# Questions at an interface: a binder for a DUF7344 domain-containing protein

The target is a DUF7344 domain-containing protein from Natronococcus.

Target sequence: MSDEVSRALSRALRRQVLSTLLEHEDGIDLDSLADENPVVASQWEQNQIELYHSHLPKLDDLGFIHWKPETQRIERGERFDEIRAVLDTPDVGDDDSFSSPTSLVFP

Starting binder, the first reference: NPPPRRRRRRFLRRLIEYYIRILRIKLKKKPSKEMEMYYDYLEKVLEKLDRGEISEDEIEDYENILEFIGRFLAN

The predicted pose of the binder on its target:
């Protein structure tokens, strides 16, 4: 797992964006992402600030998504398969050697 | 070279306090939902900083957000 994948997955909001995109081959807009994702919706005003001004631009710069702030559109980027590979790996709970947030599942 | 992480946190906190002060002044003159959102957000980040609840991975995100808020307040 590359440093860039680890950075992408280091924040809960970035993980929620990417995991929701696993279910949306054609992409999703930001309001619909919030509707589907209780973590995103729970402090929506604050999460919007972070998504707009850091998380979505960062994921776009890394190539994991395409972010179009004018239309609030989020689509899979050219490197999305690298994220899919990590998120589809079962977290069996024996090892949290990833710098990935999935280590939060185990003590 | 980025500055030591303790200096980044100290600078971040000072900048947040500064923007909170500006936002409070502007909000007394004119109600604004957007400015209230930034004010409430910054207050919560300041609380997390003071409790030591901000990780290294979060600092860059807050710096990006503060850069935007600073540009917003300059207009």

Every structure and every verdict on binding below comes from a computer model's judgement of the interface, not from a laboratory measurement.

## 1. Methionine 37 to lysine, with glutamate 58 to glutamine

**Problem**: With methionine 37 to lysine on the binder's helix 2 and glutamate 58 to glutamine on its helix 3, is predicted binding to the target tightened or loosened?

**Solution**: Loosened, by the look of it, and by a large margin in the model, so the reference stays as it is. In the reference, Met37 lies against the target's Glu45 and Ile49, while Glu58 rests on the target's Arg11. The model cannot place either new side chain reliably. A likely reason is that two suited partners go at once: a greasy side chain beside Ile49 and a negative charge beside Arg11. The pair is tested together, so the blame can't be divided.

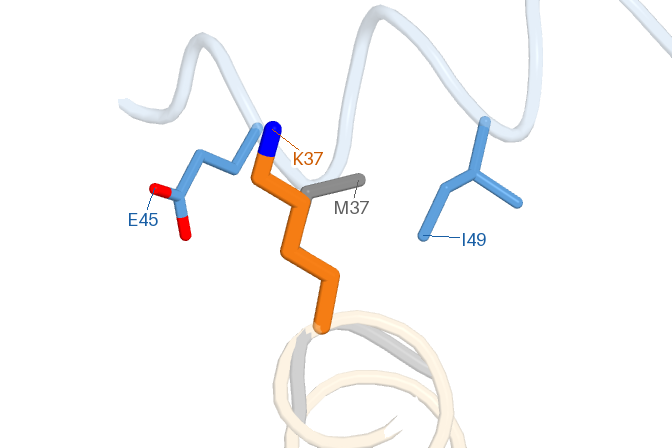
Methionine 37 to lysine beside the target's Glu45 and Ile49, with the old side chain gray, the new one orange and the target's residues blue, laid onto the earlier design's pose. Each close-up shows one of several predicted models, with close polar atoms joined by dashes; the text counts only contacts that most of the models share.

## 2. Tyrosine 38 to phenylalanine, with asparagine 64 to histidine

**Problem**: Describe the change in predicted affinity resulting from tyrosine 38 to phenylalanine on helix 2 together with asparagine 64 to histidine on helix 3.

**Solution**: Predicted affinity falls steeply, and the reference is unchanged. Tyr38 sits against the target's Ile49, and Asn64 hydrogen-bonds to the target's Ser54. Neither replacement settles into a dependable position. Phenylalanine keeps the aromatic ring and loses only the hydroxyl, whereas histidine is a larger, differently shaped group than asparagine. It is tempting to suspect the histidine, but no variant separates the two swaps, and the contacts don't settle it.

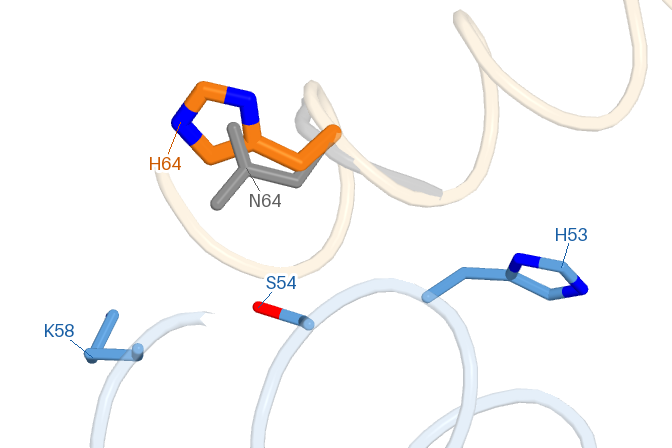
Asparagine 64 to histidine near the target's His53, Ser54 and Lys58, laid onto the earlier design's pose.

## 3. Glutamate 60 to aspartate, with phenylalanine 72 to tyrosine

**Problem**: In terms of predicted binding, is the variant with glutamate 60 to aspartate and phenylalanine 72 to tyrosine, both on helix 3, an improvement or a regression over the reference?

**Solution**: An improvement, the model says, and a plain one. Both swaps are carried forward into a new reference. The contacts make this a puzzle. Glu60 forms salt bridges with the target's Arg7 and Lys58; the shorter Asp60 keeps only the one to Lys58. Residue 72 has no lasting contact with the target before or after. On paper a contact is lost, so the interface does not explain the gain.

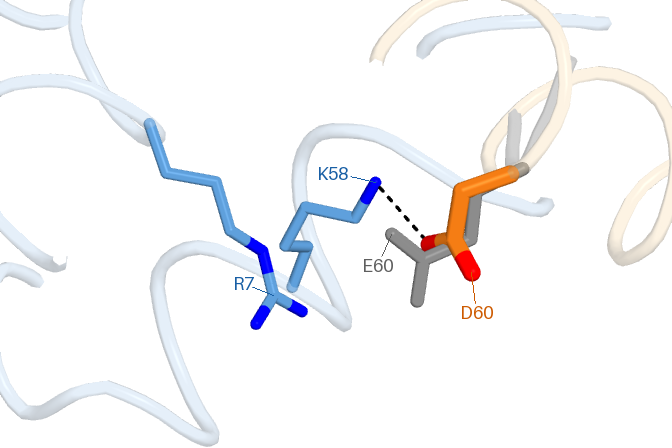
Glutamate 60 to aspartate near the target's Arg7 and Lys58.

## 4. Aspartate 57 to arginine, with aspartate 61 to glutamate

**Problem**: Might the variant with aspartate 57 to arginine and aspartate 61 to glutamate, both on helix 3, be expected to bind the target more poorly?

**Solution**: Yes, much poorer binding is expected, and the reference stands. Asp57 touches the target's Ser10 and hydrogen-bonds to it. Asp61 does far more: it bridges to the target's Arg11, Arg14 and Lys58, hydrogen-bonds to Ser54 and lies against Ser54 and His55. Neither new side chain is placed with confidence. Arginine at 57 brings positive charge to a part of the target already rich in arginine, which probably hurts. The glutamate keeps its charge but is longer, and its share of the loss is unknown.

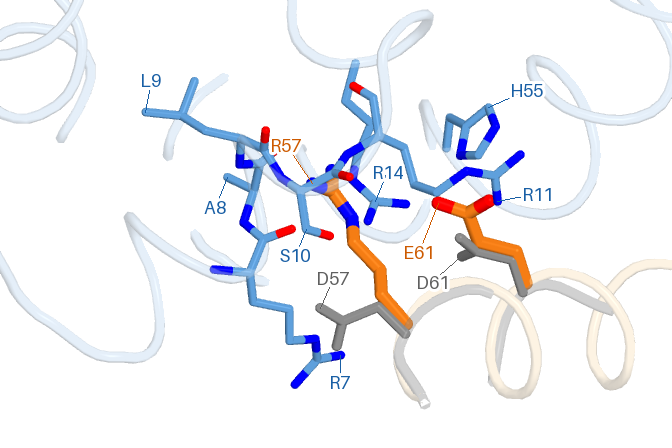
Aspartate 57 to arginine and aspartate 61 to glutamate near the target's Arg7, Ala8, Leu9, Ser10, Arg11, Arg14 and His55, laid onto the earlier design's pose.

## 5. Aspartate 57 to serine, with aspartate 61 to glutamate

**Problem**: Now the same glutamate at 61 comes with a small, neutral partner. With aspartate 57 to serine and aspartate 61 to glutamate, is predicted binding tightened or loosened?

**Solution**: Loosened again, it seems, and again by a lot in the model; the reference does not move. The contacts at stake are those of the previous variant: Asp57 with the target's Ser10, and Asp61 with its arginines, Lys58, Ser54 and His55. The new side chains again have no trustworthy placement. Since serine brings no positive charge, repulsion at 57 can't be the whole story. Losing the negative charge there may matter, or the longer acid at 61 may; the two variants share that swap and cannot tell us which.

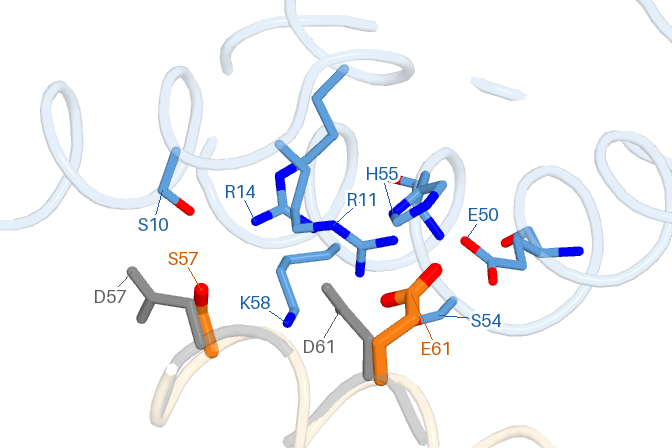
Aspartate 57 to serine and aspartate 61 to glutamate near the target's Ser10, Arg11, Arg14, Glu50, Ser54, His55 and Lys58, laid onto the earlier design's pose.

## 6. Aspartate 60 to glutamine, with tyrosine 62 to tryptophan

**Problem**: Describe the change in predicted affinity resulting from aspartate 60 to glutamine and tyrosine 62 to tryptophan, both on helix 3.

**Solution**: Predicted affinity falls, plainly though not drastically, and the reference is kept. Asp60 holds the target's Lys58 by a salt bridge; Gln60 still reaches Lys58, but through a hydrogen bond. Tyr62 has only slight contact with the target's Arg11 and Glu50, and Trp62 keeps just the touch on Glu50. The likeliest reason is the lost charge at 60, since a neutral amide pairs less strongly with a lysine, though the tryptophan may contribute.

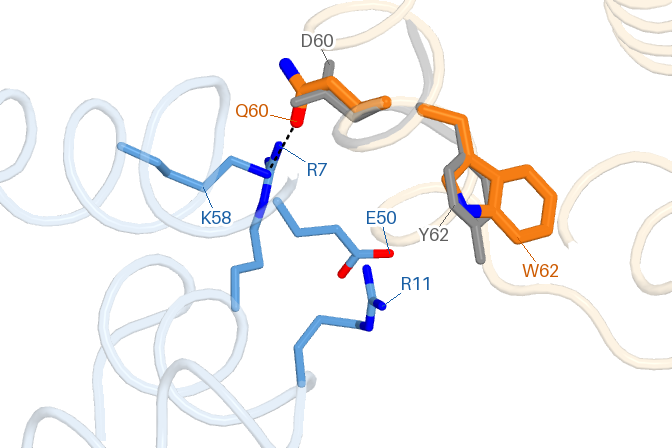
Aspartate 60 to glutamine and tyrosine 62 to tryptophan near the target's Arg7, Arg11, Glu50 and Lys58.

## 7. Glutamate 58 to threonine, with phenylalanine 68 to threonine

**Problem**: In terms of predicted binding, is the variant with glutamate 58 to threonine and phenylalanine 68 to threonine, both on helix 3, an improvement or a regression?

**Solution**: A regression, and a large one by the model's reckoning, so the reference remains. Glu58 lies on the target's Arg11, and Phe68 covers the target's His53. Neither threonine is confidently positioned. Threonine is small and uncharged, so it probably replaces neither the acid beside an arginine nor the broad ring beside a histidine. Which loss costs more is not shown.

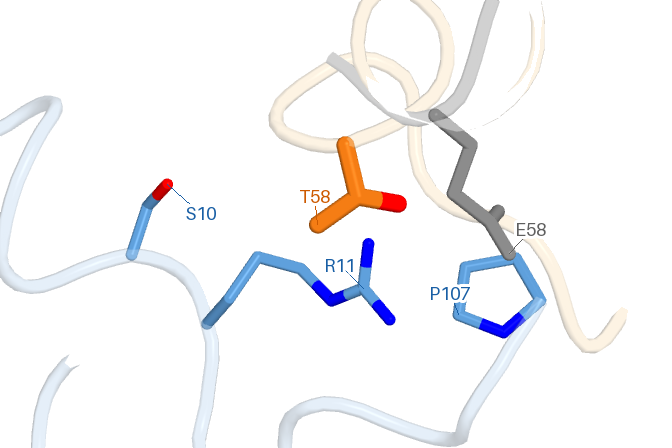
Glutamate 58 to threonine near the target's Ser10, Arg11 and Pro107.

## 8. Tyrosine 38 to asparagine, with aspartate 57 to lysine

**Problem**: Might the variant with tyrosine 38 to asparagine on helix 2 and aspartate 57 to lysine on helix 3 be expected to bind more poorly?

**Solution**: Yes, far poorer binding is predicted, and the reference holds. Tyr38 rests on the target's Ile49; Asp57 touches and hydrogen-bonds to the target's Ser10. Both replacements lack a reliable placement. Asparagine is small and polar, a weak partner for isoleucine, and lysine turns the charge at 57 from negative to positive near the target's arginines. Either could plausibly do harm; the variant doesn't say which does.

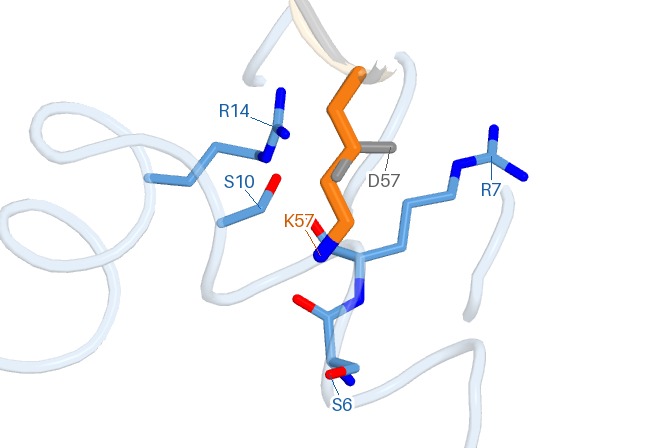
Aspartate 57 to lysine near the target's Ser6, Arg7, Ser10 and Arg14, laid onto the earlier design's pose.

## 9. Aspartate 57 to asparagine, with tyrosine 62 to histidine

**Problem**: Asparagine is nearly the same size as aspartate. With aspartate 57 to asparagine and tyrosine 62 to histidine on helix 3, is predicted binding tightened or loosened?

**Solution**: Loosened, by the look of the model, to a plain degree; the reference stays. Asp57's hydrogen bond to the target's Ser10 goes, leaving Asn57 with faint contact to Ser10 and Arg11. His62 keeps only a slight touch on the target's Glu50. The disturbance spreads, too: the binder's Tyr41 loses its contact and hydrogen bond with Glu50, and its Asp60 loses the salt bridge to Lys58. With size nearly matched at 57, the missing negative charge is a reasonable suspect, but the histidine is not cleared.

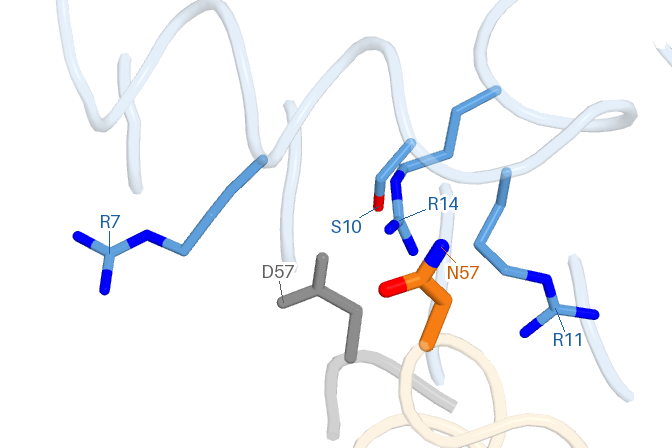
Aspartate 57 to asparagine near the target's Arg7, Ser10, Arg11 and Arg14.

## 10. Aspartate 61 to leucine, with phenylalanine 68 to leucine

**Problem**: Describe the change in predicted affinity resulting from aspartate 61 to leucine and phenylalanine 68 to leucine, both on helix 3.

**Solution**: Predicted affinity drops heavily, and the reference is untouched. Asp61 is the hub that bridges to the target's Arg11, Arg14 and Lys58 and hydrogen-bonds to Ser54; Phe68 covers the target's His53. Neither leucine has a dependable pose. Leucine has no charge to offer three positive partners, which probably accounts for much of the loss, although the missing aromatic ring at 68 could add to it.

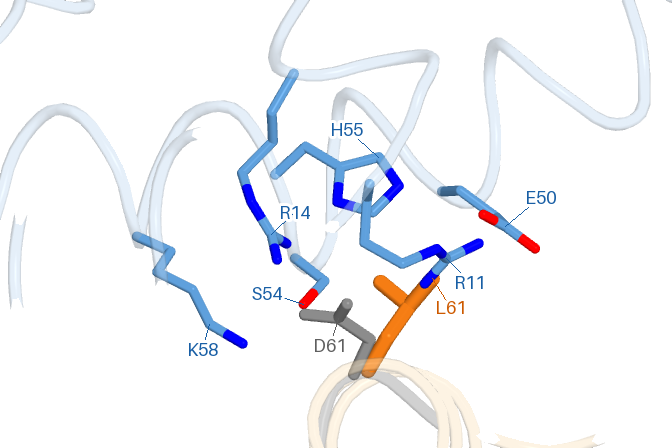
Aspartate 61 to leucine near the target's Arg11, Arg14, Glu50, Ser54, His55 and Lys58, laid onto the earlier design's pose.

## 11. Tyrosine 41 to leucine, with tyrosine 62 to aspartate

**Problem**: In terms of predicted binding, is the variant with tyrosine 41 to leucine on helix 2 and tyrosine 62 to aspartate on helix 3 an improvement or a regression?

**Solution**: A regression, with a large predicted loss; the reference carries on. Tyr41 lies across the target's Gln46, Ile49 and Glu50 and hydrogen-bonds to Glu50, while Tyr62 makes only light contact with Arg11 and Glu50. Neither new side chain is placed with any certainty. Leucine is greasy enough for Ile49 but cannot hydrogen-bond to Glu50 through its side chain, a likely part of the cost. The aspartate at 62 may add its own.

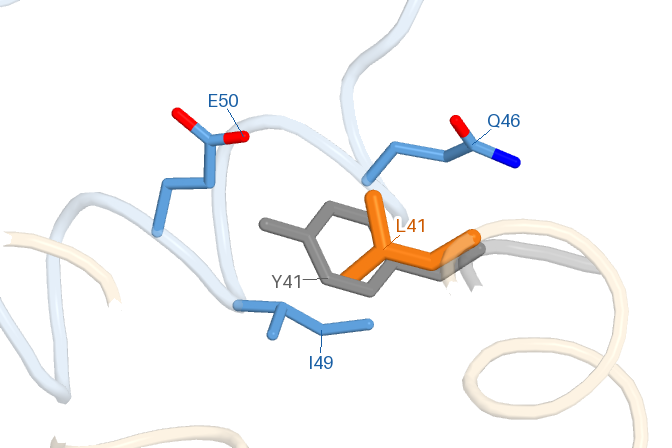
Tyrosine 41 to leucine near the target's Gln46, Ile49 and Glu50, laid onto the earlier design's pose.

## 12. Aspartate 40 to asparagine, with aspartate 60 to glutamate

**Problem**: Might the variant with aspartate 40 to asparagine on helix 2 and aspartate 60 to glutamate on helix 3 be expected to bind the target more poorly?

**Solution**: No; it should bind better, by a plain margin in the model. Both swaps join the reference, and position 60 is back to its original glutamate. Asp40 has a slight touch on the target's Gln46, which Asn40 gives up. At 60, the salt bridge to the target's Lys58 survives the change of length. Nothing in these contacts accounts for the gain. What we can say is that both acids at 60 have now appeared in favored variants.

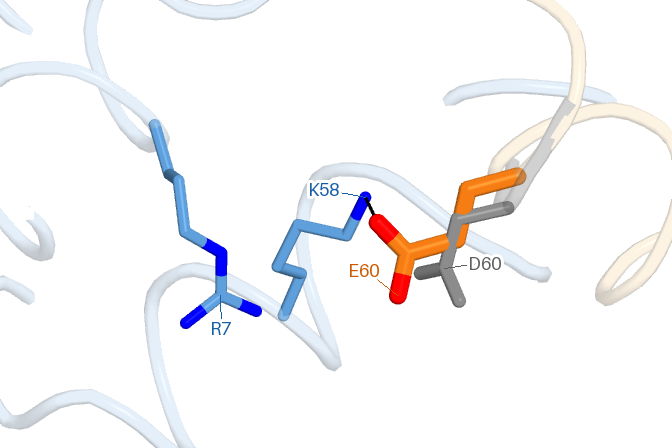
Aspartate 60 to glutamate near the target's Arg7 and Lys58.

## 13. Aspartate 57 to alanine, with glutamate 60 to arginine

**Problem**: With aspartate 57 to alanine and glutamate 60 to arginine on helix 3, is predicted binding tightened or loosened?

**Solution**: Loosened, and severely, if the model is right; the reference is retained. Asp57 now touches the target's Ser10 without a hydrogen bond, and Glu60 bridges to the target's Lys58. The replacements have no confident position. Arginine at 60 sets positive against positive at Lys58, a probable source of trouble, while alanine removes the acid at 57 and may also count.

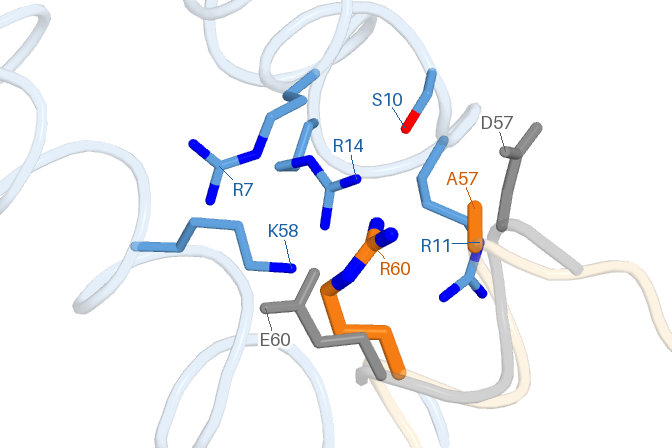
Aspartate 57 to alanine and glutamate 60 to arginine near the target's Arg7, Ser10, Arg11, Arg14 and Lys58, laid onto the earlier design's pose.

## 14. Tyrosine 41 to isoleucine, with glutamate 60 to lysine

**Problem**: Describe the change in predicted affinity resulting from tyrosine 41 to isoleucine on helix 2 and glutamate 60 to lysine on helix 3.

**Solution**: Predicted affinity falls a long way, and the reference stays put. Tyr41's contacts with the target's Gln46, Ile49 and Glu50 are at stake, as is Glu60's salt bridge to Lys58. Neither new side chain can be located reliably. Isoleucine cannot replace the tyrosine's hydrogen bond, and lysine faces another lysine, so both swaps are plausible culprits.

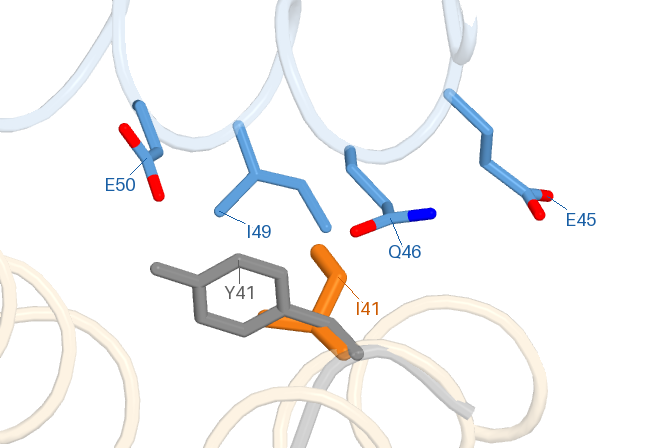
Tyrosine 41 to isoleucine near the target's Glu45, Gln46, Ile49 and Glu50, laid onto the earlier design's pose.

## 15. Tyrosine 41 to leucine, with aspartate 61 to alanine

**Problem**: In terms of predicted binding, is the variant with tyrosine 41 to leucine on helix 2 and aspartate 61 to alanine on helix 3 an improvement or a regression?

**Solution**: A regression, and a large one in the model's view. The reference stays. Two of its busiest residues change together: Tyr41, against the target's Gln46, Ile49 and Glu50, and Asp61, joined to Arg11, Arg14, Lys58 and Ser54. The new side chains have no settled pose. Alanine offers neither charge nor hydrogen-bonding side chain, so the polar network around 61 presumably collapses, but the leucine shares the suspicion.

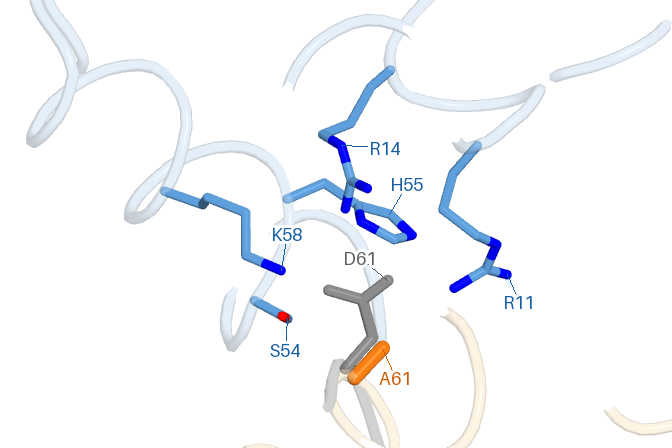
Aspartate 61 to alanine near the target's Arg11, Arg14, Ser54, His55 and Lys58, laid onto the earlier design's pose.

## 16. Leucine 15 to lysine, with isoleucine 65 to valine

**Problem**: Might the variant with leucine 15 to lysine on helix 1 and isoleucine 65 to valine on helix 3 be expected to bind more poorly?

**Solution**: No; better binding is predicted, by a plain margin, and both swaps enter the reference. Residue 15 has no lasting contact with the target either way. Ile65 lies against the target's Glu50, His53 and Ser54; the slightly smaller Val65 keeps Glu50, gives up the other two and meets Ile49 instead. A greasy contact with Ile49 may help, but the lysine swap is not ruled out as the source.

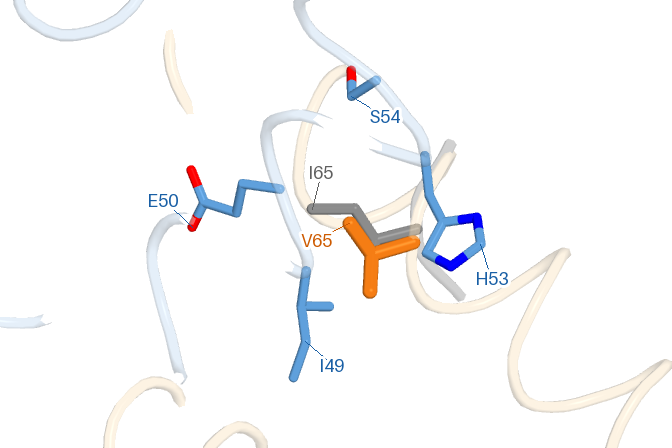
Isoleucine 65 to valine near the target's Ile49, Glu50, His53 and Ser54.

## 17. Arginine 6 to glutamate, with lysine 44 to asparagine

**Problem**: With arginine 6 to glutamate on helix 1 and lysine 44 to asparagine on helix 2, is predicted binding tightened or loosened?

**Solution**: Seemingly neither; the model ranks the two about level, and the reference is kept. Residue 6 has no steady contact with the target before or after. Lys44 rests on the target's Gln46, and the shorter Asn44 only grazes it. Elsewhere, the binder's Asp57 gains a hydrogen bond to the target's Ser10. The contact at 44 is probably a minor one, though a small loss and a small gain could also be cancelling.

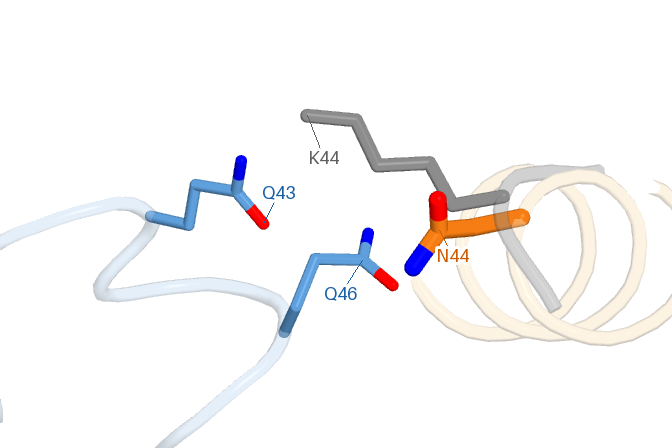
Lysine 44 to asparagine near the target's Gln43 and Gln46.

## 18. Arginine 5 to isoleucine, with lysine 44 to asparagine

**Problem**: Describe the change in predicted affinity resulting from arginine 5 to isoleucine on helix 1 and lysine 44 to asparagine on helix 2.

**Solution**: Predicted affinity holds steady, and the swaps are not carried forward. Residue 5 makes no lasting contact with the target in either form, and Asn44 again has only a light touch on Gln46. This time no new hydrogen bond appears at Asp57, yet the result is still level, which supports the view that position 44 matters little.

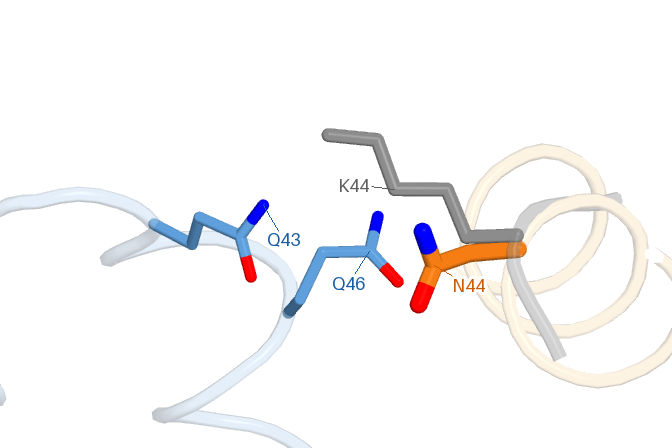
Lysine 44 to asparagine near the target's Gln43 and Gln46.

## The design that stands

The best design overall is the reference set by the leucine 15 and isoleucine 65 variant. It differs from the start by leucine 15 to lysine, aspartate 40 to asparagine, isoleucine 65 to valine and phenylalanine 72 to tyrosine, and is predicted to bind far better.

Final binder: NPPPRRRRRRFLRRKIEYYIRILRIKLKKKPSKEMEMYYNYLEKVLEKLDRGEISEDEIEDYENVLEFIGRYLAN

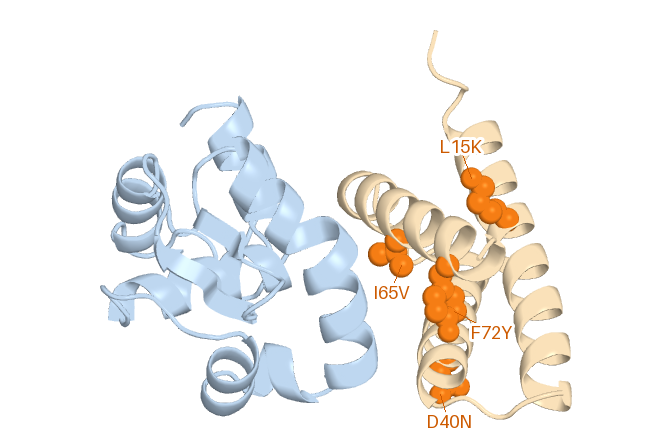
The whole final complex, with the target pale blue, the binder pale orange, and the side chains that differ from the start shown as orange spheres.

## What this target wants from a binder

The predictions favor a two-part interface. On helix 2, Met37, Tyr38 and Tyr41 meet the target's Glu45, Gln46, Ile49 and Glu50. Greasy or aromatic side chains suit Ile49, and at 41 a tyrosine also hydrogen-bonds to Glu50. Every swap tried at these three positions came with a large predicted loss, always beside a second swap.

On helix 3, the predictions favor acids facing the target's positive residues: Glu58 at Arg11, Asp61 at Arg11, Arg14 and Lys58, and an acid at 60 for Lys58. Either aspartate or glutamate serves at 60, while glutamine, arginine and lysine there all accompanied losses. Asp57, beside Ser10, also looks worth keeping, since all five replacements fared worse in company. At 61 even glutamate came with large losses, but only alongside changes at 57, so its own effect stays open. Nearby, Asn64 for Ser54, a modest greasy residue at 65 and phenylalanine at 68 for His53 complete the patch.

What to avoid, on this evidence, is positive charge at 57 or 60, and small or neutral stand-ins for the acids. Freedom seems to lie elsewhere: position 44 tolerates asparagine, and swaps at 5, 6, 15, 40 and 72, with little or no contact to the target, appeared only in variants predicted to be level or better. Why some of those helped, the contacts do not say.